# Nanobody variants against a DUF2958 domain-containing protein

The target was a DUF2958 domain-containing protein from Bacillota.

Target sequence: MVKLMTKRIEQSLLQHPLSSQNGKGFNAEIAVMFYNSEGPGTWILTEGEKQENGDWLLFGYCCIWEWEWGYVMLSELEELEFSIKEFKDAAGRKVKEYV

Starting nanobody, numbered sequentially along the chain: QVQLQESGGGLVQAGGSLRLSCTTSGRTSSIRSLSWFRQAPGEEREFVGAIFVESGVTYYADSVKGRFTISRDNAKNTFYLQMNSLKTEDTAVYYCAAYLGIIALISAEKYKYWGQGTQVTVSS

The two are predicted to dock like this:
């Protein structure tokens, strides 16, 4: 079982709760970025909220085949496979730097 | 392979409540999230909120947070939008949309599975 959450990622997401960056679009600060190392999939996540069940509801600019803004559950990213990894050093940068 | 139908729209006075239903049929086990959108005349469809089917987690646009609640009838293929403390600005055609991927999209453009809509009119 692959776990993507770390203390560092949790701290970053706590600084950017859901709706905290409304209106910023591509100028939003990245909280965490994940990617599929063996296929399509990039998730540039700018906001998040821990759920009562311990899961996380995340928001950002995401691409499996096309780029779109949307919400994703962390547990559903973890279900995809072992190839999902954190793109290190993205936190604190702007979404526009990667699109 | 997924069909959706909204119902429950109507005329209601400001401050009132209304519950919309979205009945799903077809390959409903493939649905990962169910979203509500609304469209006022001359405007684009606006995201209202979503429910992730497996987790039951919901999320809402700021304009409706605290007033609207999305839920599901586990025994049936029906999702609800409970709308409370309605304002005249909530007047719109309300649509449900299903998504089979893991991302609940806030833009209407990429959804393929839509209901036909139900009119909600809030009078002052």
């Amino acid at each position: 079982m692959v776990k993507l959450m770390t203390k560092r990622i949790e701290q970053s997401l706590l600084q950017h709760p859901l709706s905290s960056q409304n209106g910023k679009g591509f100028n939003a600060e990245i909280a965490v970025m994940f990617y599929n190392s063996e296929g399509p999939g990039t998730w540039i996540l700018t906001e998040g909220e821990k759920q009562e069940n311990g899961d996380w509801l995340l928001f950002g600019y995401c691409c499996i085949w096309e780029w779109e803004w949307g919400y994703v559950m962390l547990s559903e990213l973890e279900e995809l496979e072992f190839s999902i990894k954190e793109f290190k050093d993205a936190a604190g940068r702007k979404v526009k730097e990667y699109v | 392979q997924v069909q959706l139908q909204e119902s429950g729209g109507g005329l209601v006075q400001a401050g009132g409540s209304l519950r919309l239903s979205c009945t799903t049929s077809g390959r409903t086990s493939s649905i990962r999230s169910l979203s509500w959108f609304r469209q006022a005349p001359g405007e684009e469809r606006e995201f209202v909120g979503a429910i992730f089917v497996e987790s039951g987690v919901t999320y809402y646009a700021d304009s409706v947070k605290g007033r609207f609640t999305i839920s599901r009838d586990n025994a049936k293929n029906t999702f609800y939008l409970q709308m409370n403390s309605l304002k005249t600005e909530d007047t719109a055609v309300y649509y449900c949309a299903a998504y089979l991927g893991i991302i609940a999209l806030i833009s209407a453009e990429k959804y393929k599975y839509w209901g036909q809509g139900t009119q909600v009119t809030v009078s002052s």

All structures and outcomes here were computed predictions, and none was confirmed by experiment.

## Trial 1: F to Y at position 52

In the starting design, F52 of CDR2 lay against a largely hydrophobic patch formed by the target's L57, Y71, V72 and M73. With tyrosine there, the variant ranked lower. It could not be placed reliably on the target, so the idea that this patch disfavored the added hydroxyl remained a guess.

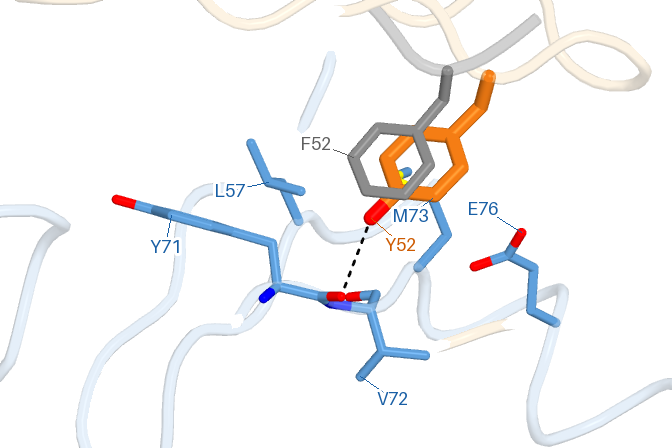
F to Y at position 52, with the old side chain gray, the new one orange and target residues L57, Y71, V72, M73 and E76 blue. Only one of the repeated predictions is pictured each time, with dashes for its possible hydrogen bonds; the description keeps to bonds found in a majority of the models.

## Trial 2: F to L at position 52

Leucine replaced the same phenylalanine, removing the ring that met target L57, Y71, V72 and M73. This variant scored below the start, and F52 stayed. Its binding geometry was also uncertain, but the two results together suggested that the site preferred a side chain both aromatic and nonpolar.

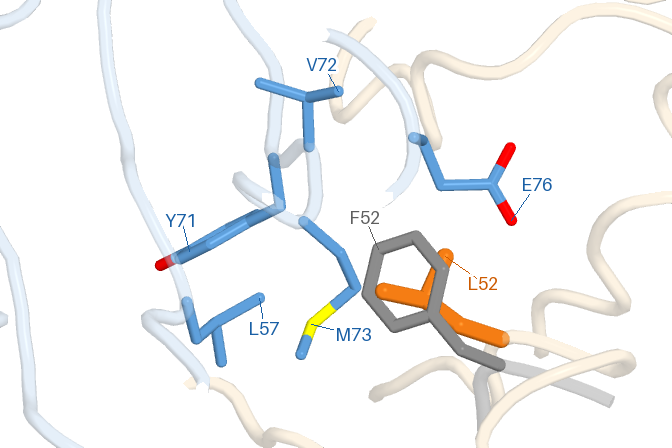
F to L at position 52, beside target L57, Y71, V72 and M73.

## Trial 3: V to H at position 57

V57 of CDR2, which touched the target's Q51, L57 and M73, was mutated to histidine. The result was expected to be a weaker binder and was set aside. No dependable model of the complex emerged, though a larger, more polar ring may have fitted poorly where valine sat.

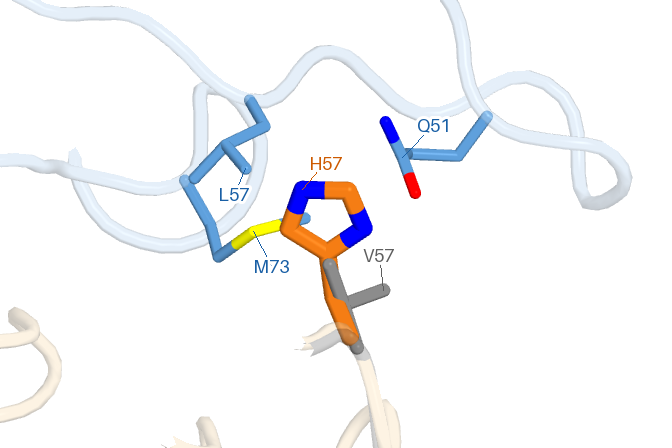
V to H at position 57, overlaid on the earlier design's pose, with target Q51, L57 and M73.

## Trial 4: Y to R at position 99

Y99 in CDR3 had no consistent contact with the target. With arginine in its place, the variant ranked far higher and became the working design. R99 formed a salt bridge with target E68, so the gain probably came from giving an unengaged position the reach and charge to pair with a carboxylate.

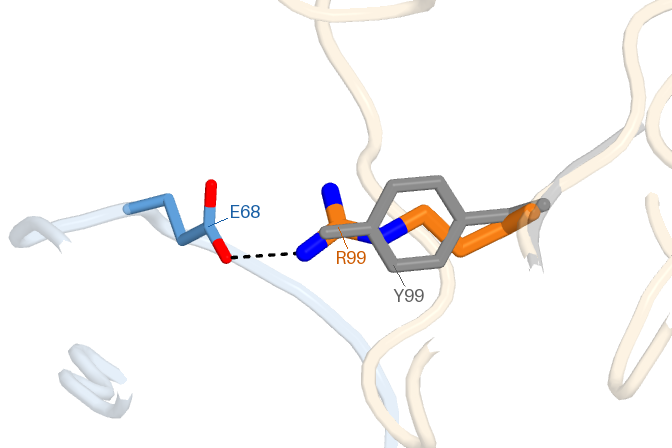
Y to R at position 99, with target E68.

## Trial 5: E to K at position 54

This mutation reversed the charge of E54, a CDR2 residue lying close to the target's E76 and E79. The lysine variant scored above the working design and was carried forward. K54 rested against E79 and formed a salt bridge with it, while the binder's R32 lost its own bridge to that glutamate. Replacing repulsion with attraction apparently outweighed the loss.

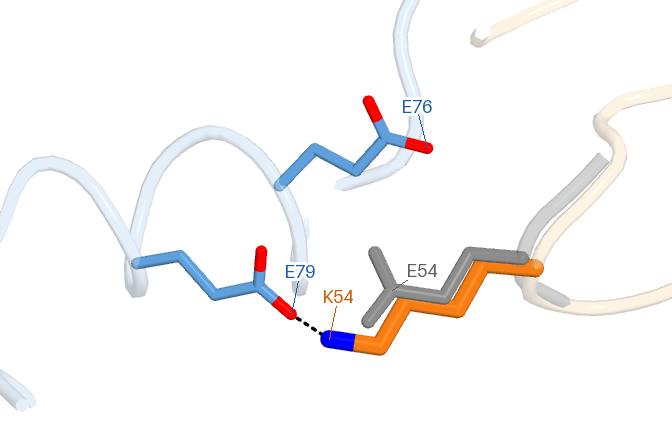
E to K at position 54, near target E76 and E79.

## Trial 6: V to S at position 57

Serine was substituted for the binder's V57, whose branched side chain contacted target Q51, L57 and M73. The variant ranked far lower, and valine was retained. S57 hydrogen-bonded to Q51 and still touched M73, but no longer reached L57. The binder's Y59 also gained a hydrogen bond to target Y71, yet the new polar contacts seemed a poor exchange for hydrophobic packing.

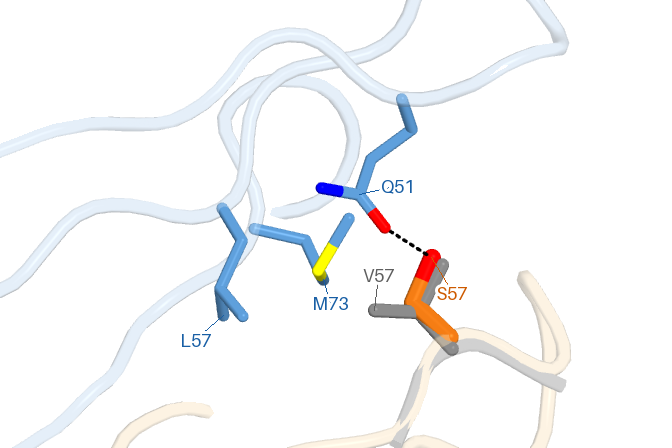
V to S at position 57, with target Q51, L57 and M73.

## Trial 7: Y to F at position 59

The binder's Y59, in CDR2, leaned on target L57 and Y71, and mutation to phenylalanine removed only its hydroxyl. Expected to be a stronger binder, this variant became the working design. The ring kept the same two partners, so the contacts did not explain the gain. One possibility was that the hydroxyl had cost more to strip of water than it returned in bonding.

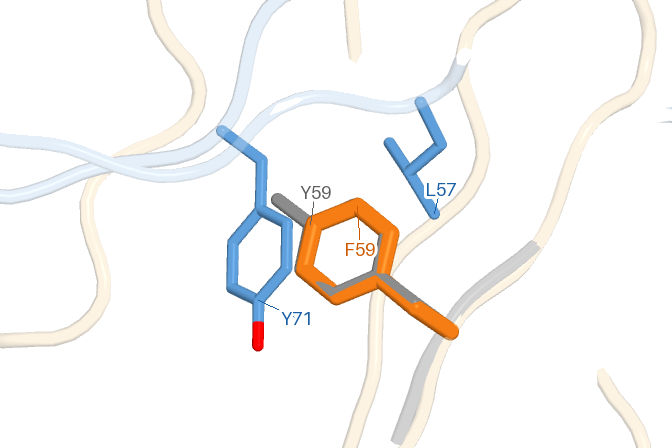
Y to F at position 59, beside target L57 and Y71.

## Trial 8: I to H at position 103

I103 of CDR3 sat against the target's C62 and G70 and was changed to histidine. The variant scored far below the working design and was dropped. Its placement was too uncertain for contacts to be read. A surface of cysteine and glycine plausibly suited an aliphatic side chain better than a polar ring.

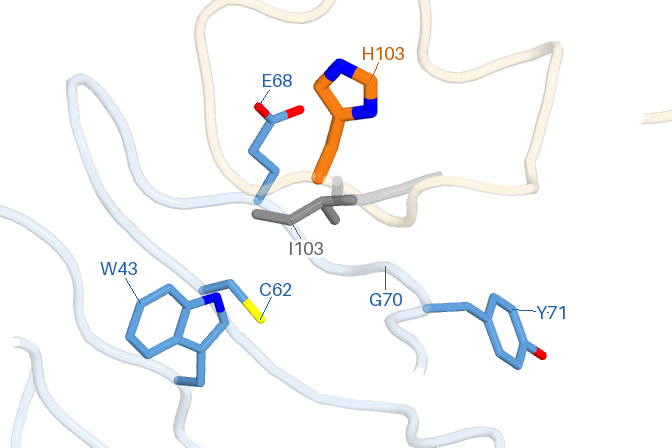
I to H at position 103, with target W43, C62, E68, G70 and Y71.

## Trial 9: R to S at position 99

The binder's R99, salt-bridged to target E68, was exchanged for serine. This design ranked lower, so arginine stayed. Like the original tyrosine, S99 made no lasting contact with the target, which supported the inference that arginine contributed through its charge pairing.

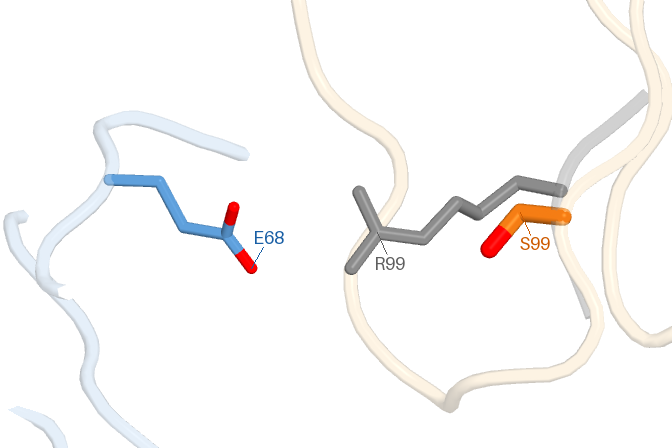
R to S at position 99, with target E68.

## Trial 10: V to N at position 57

Asparagine took the place of the binder's V57 next to target Q51, L57 and M73. A weaker binder was expected, and the mutation was not kept. N57 hydrogen-bonded to Q51 and lay against both Q51 and M73, but, like serine, missed L57. All three polar replacements had ranked below valine, pointing to a preference for nonpolar packing here.

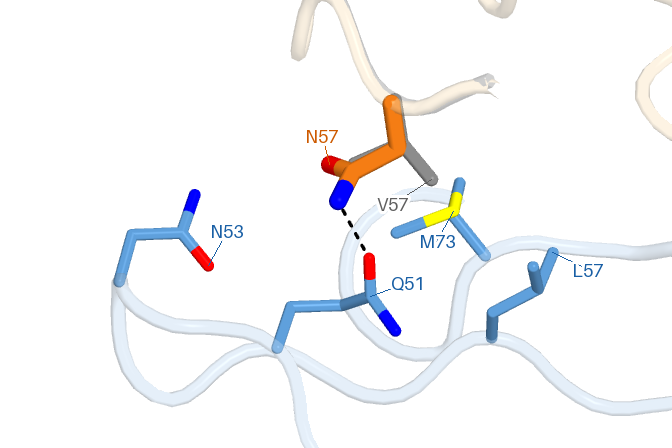
V to N at position 57, among target Q51, N53, L57 and M73.

## Trial 11: I to R at position 102

I102 of CDR3, nestled among the target's W43, V72, E76, L77 and L80, was mutated to arginine. The variant ranked far lower, leaving the working design unchanged. R102 formed salt bridges with E76 and E79, hydrogen-bonded to the E76 backbone and still touched E76 and L80, while the binder's R32 regained its bridge to E79. Contact with W43, V72 and L77 was lost. Bringing a charge to this largely hydrophobic site probably cost more than the salt bridges repaid.

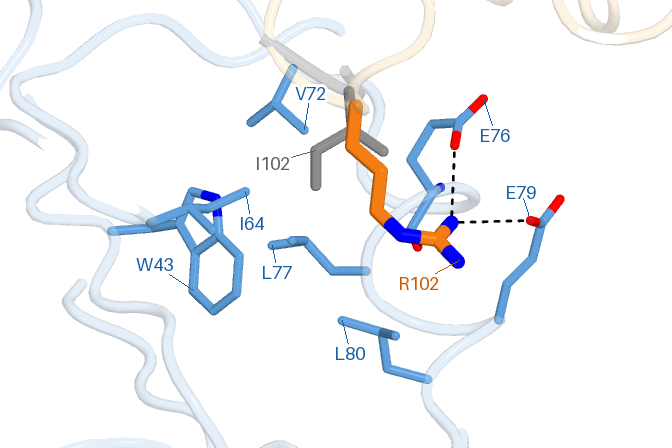
I to R at position 102, with target W43, V72, E76, L77, E79 and L80.

## Trial 12: K to G at position 110

K110 of CDR3 lay along target E66 and formed a salt bridge with it. With glycine there, the design scored below the working design and was not taken further. G110 had no persistent target contact. The missing side-chain interaction was a likely cause, although a more flexible loop could also have contributed.

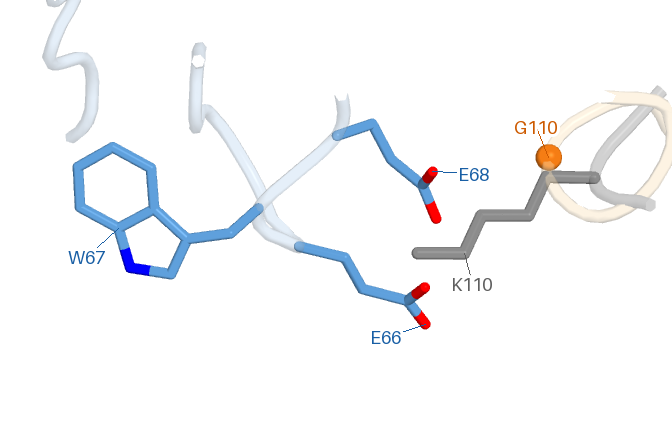
K to G at position 110, near target E66, W67 and E68.

## Trial 13: R to Y at position 32

Tyrosine replaced R32 of CDR1, which held a salt bridge to target E76. The two designs ranked about level, and R32 was retained. Y32 rested against E76 without the charge pairing, and the binder's framework residue D62 lost its hydrogen bond to target N22. Either those interactions mattered little or the ring's packing made up for them.

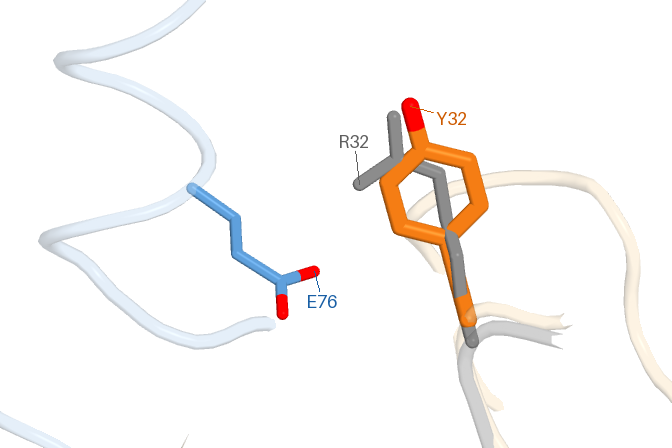
R to Y at position 32, beside target E76.

## Trial 14: L to S at position 105

L105 of CDR3, which touched the target's E68, was mutated to serine. The variant ranked higher and was adopted as the working design. S105 hydrogen-bonded to E68 and to the backbone of target W69. Elsewhere, the binder's I106 gained a backbone-to-backbone hydrogen bond with W69, and its D62 gained a hydrogen bond to target S19. A small hydroxyl-bearing residue probably suited the acidic neighbor better than leucine, and may have let the loop settle against the target's strand.

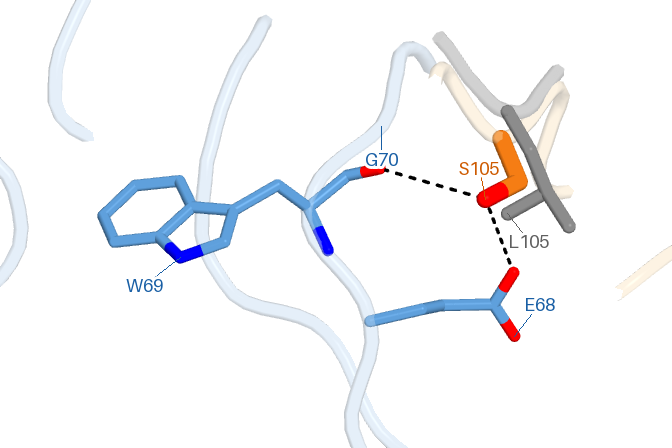
L to S at position 105, with target E68, W69 and G70.

## Trial 15: I to Y at position 102

The binder's I102, now contacting target W43, V72, E76 and L77, was changed to tyrosine. The variant scored about the same as the working design, which kept isoleucine. Y102 lay against target I64 and E76, while the binder's I103 picked up V72 and its R32 regained the salt bridge to E79. Unlike arginine, the uncharged ring seemed to allow an alternative packing of similar worth.

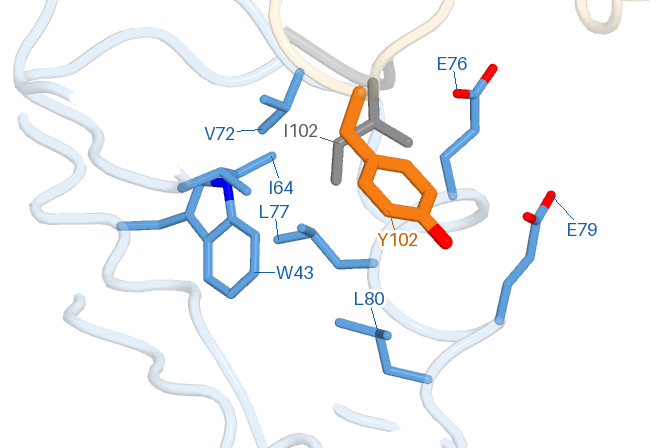
I to Y at position 102, with target W43, I64, V72, E76, L77 and E79.

## Trial 16: K to S at position 110

In the working design, K110 touched target E66 and E68, with a salt bridge to E66 and a hydrogen bond to the W67 backbone. Mutating it to serine left the ranking essentially unchanged, and lysine stayed. S110 hydrogen-bonded to E68 instead. Set beside the glycine result, this suggested that a polar contact could suffice without a charge, although the two trials had different residues at binder position 105.

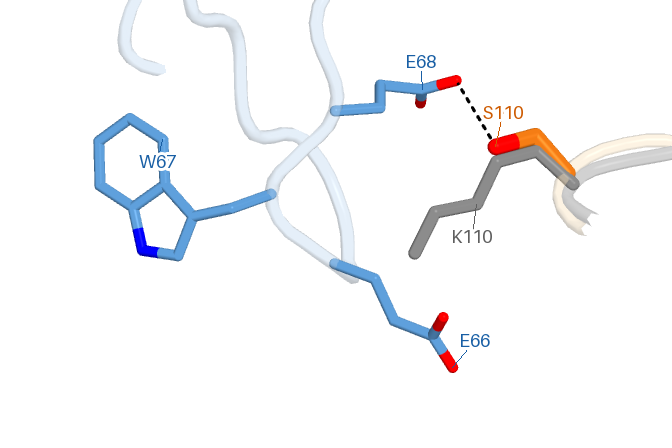
K to S at position 110, near target E66, W67 and E68.

## The final design and what the target wanted

The best design overall came from trial 14 and ranked far higher than the start, with a confidently predicted interface. It carried E to K at position 54, Y to F at position 59, Y to R at position 99 and L to S at position 105.

Final sequence: QVQLQESGGGLVQAGGSLRLSCTTSGRTSSIRSLSWFRQAPGEEREFVGAIFVKSGVTFYADSVKGRFTISRDNAKNTFYLQMNSLKTEDTAVYYCAARLGIIASISAEKYKYWGQGTQVTVSS

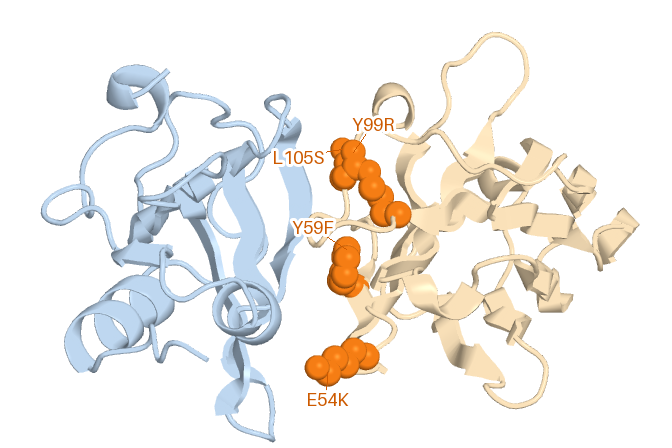
The whole final complex, with the target pale blue, the binder pale orange and the side chains that differ from the start as orange spheres.

The predictions favored a hydrophobic center. In CDR2, that meant phenylalanine at positions 52 and 59 and valine at 57, together covering target L57 and the strand from Y71 to M73. In CDR3, it meant isoleucine at 103 and a bulky, uncharged residue, isoleucine or tyrosine, at 102. The binder's A104 and I106, never varied, made backbone hydrogen bonds to target Y71 and W69, and between them a small, polar serine was preferred at 105.

Around that center, the predictions favored positive charge facing the target's glutamates, with arginine at 99 for E68 and lysine at 54 for E79. Binder position 110 accepted lysine or serine, and position 32 arginine or tyrosine.

The changes to avoid, on these predictions, were tyrosine or leucine at 52, an acid at 54, polar residues at 57, serine at 99, arginine at 102, histidine at 103 and glycine at 110. New hydrogen bonds and salt bridges were favored only where they left the hydrophobic center intact.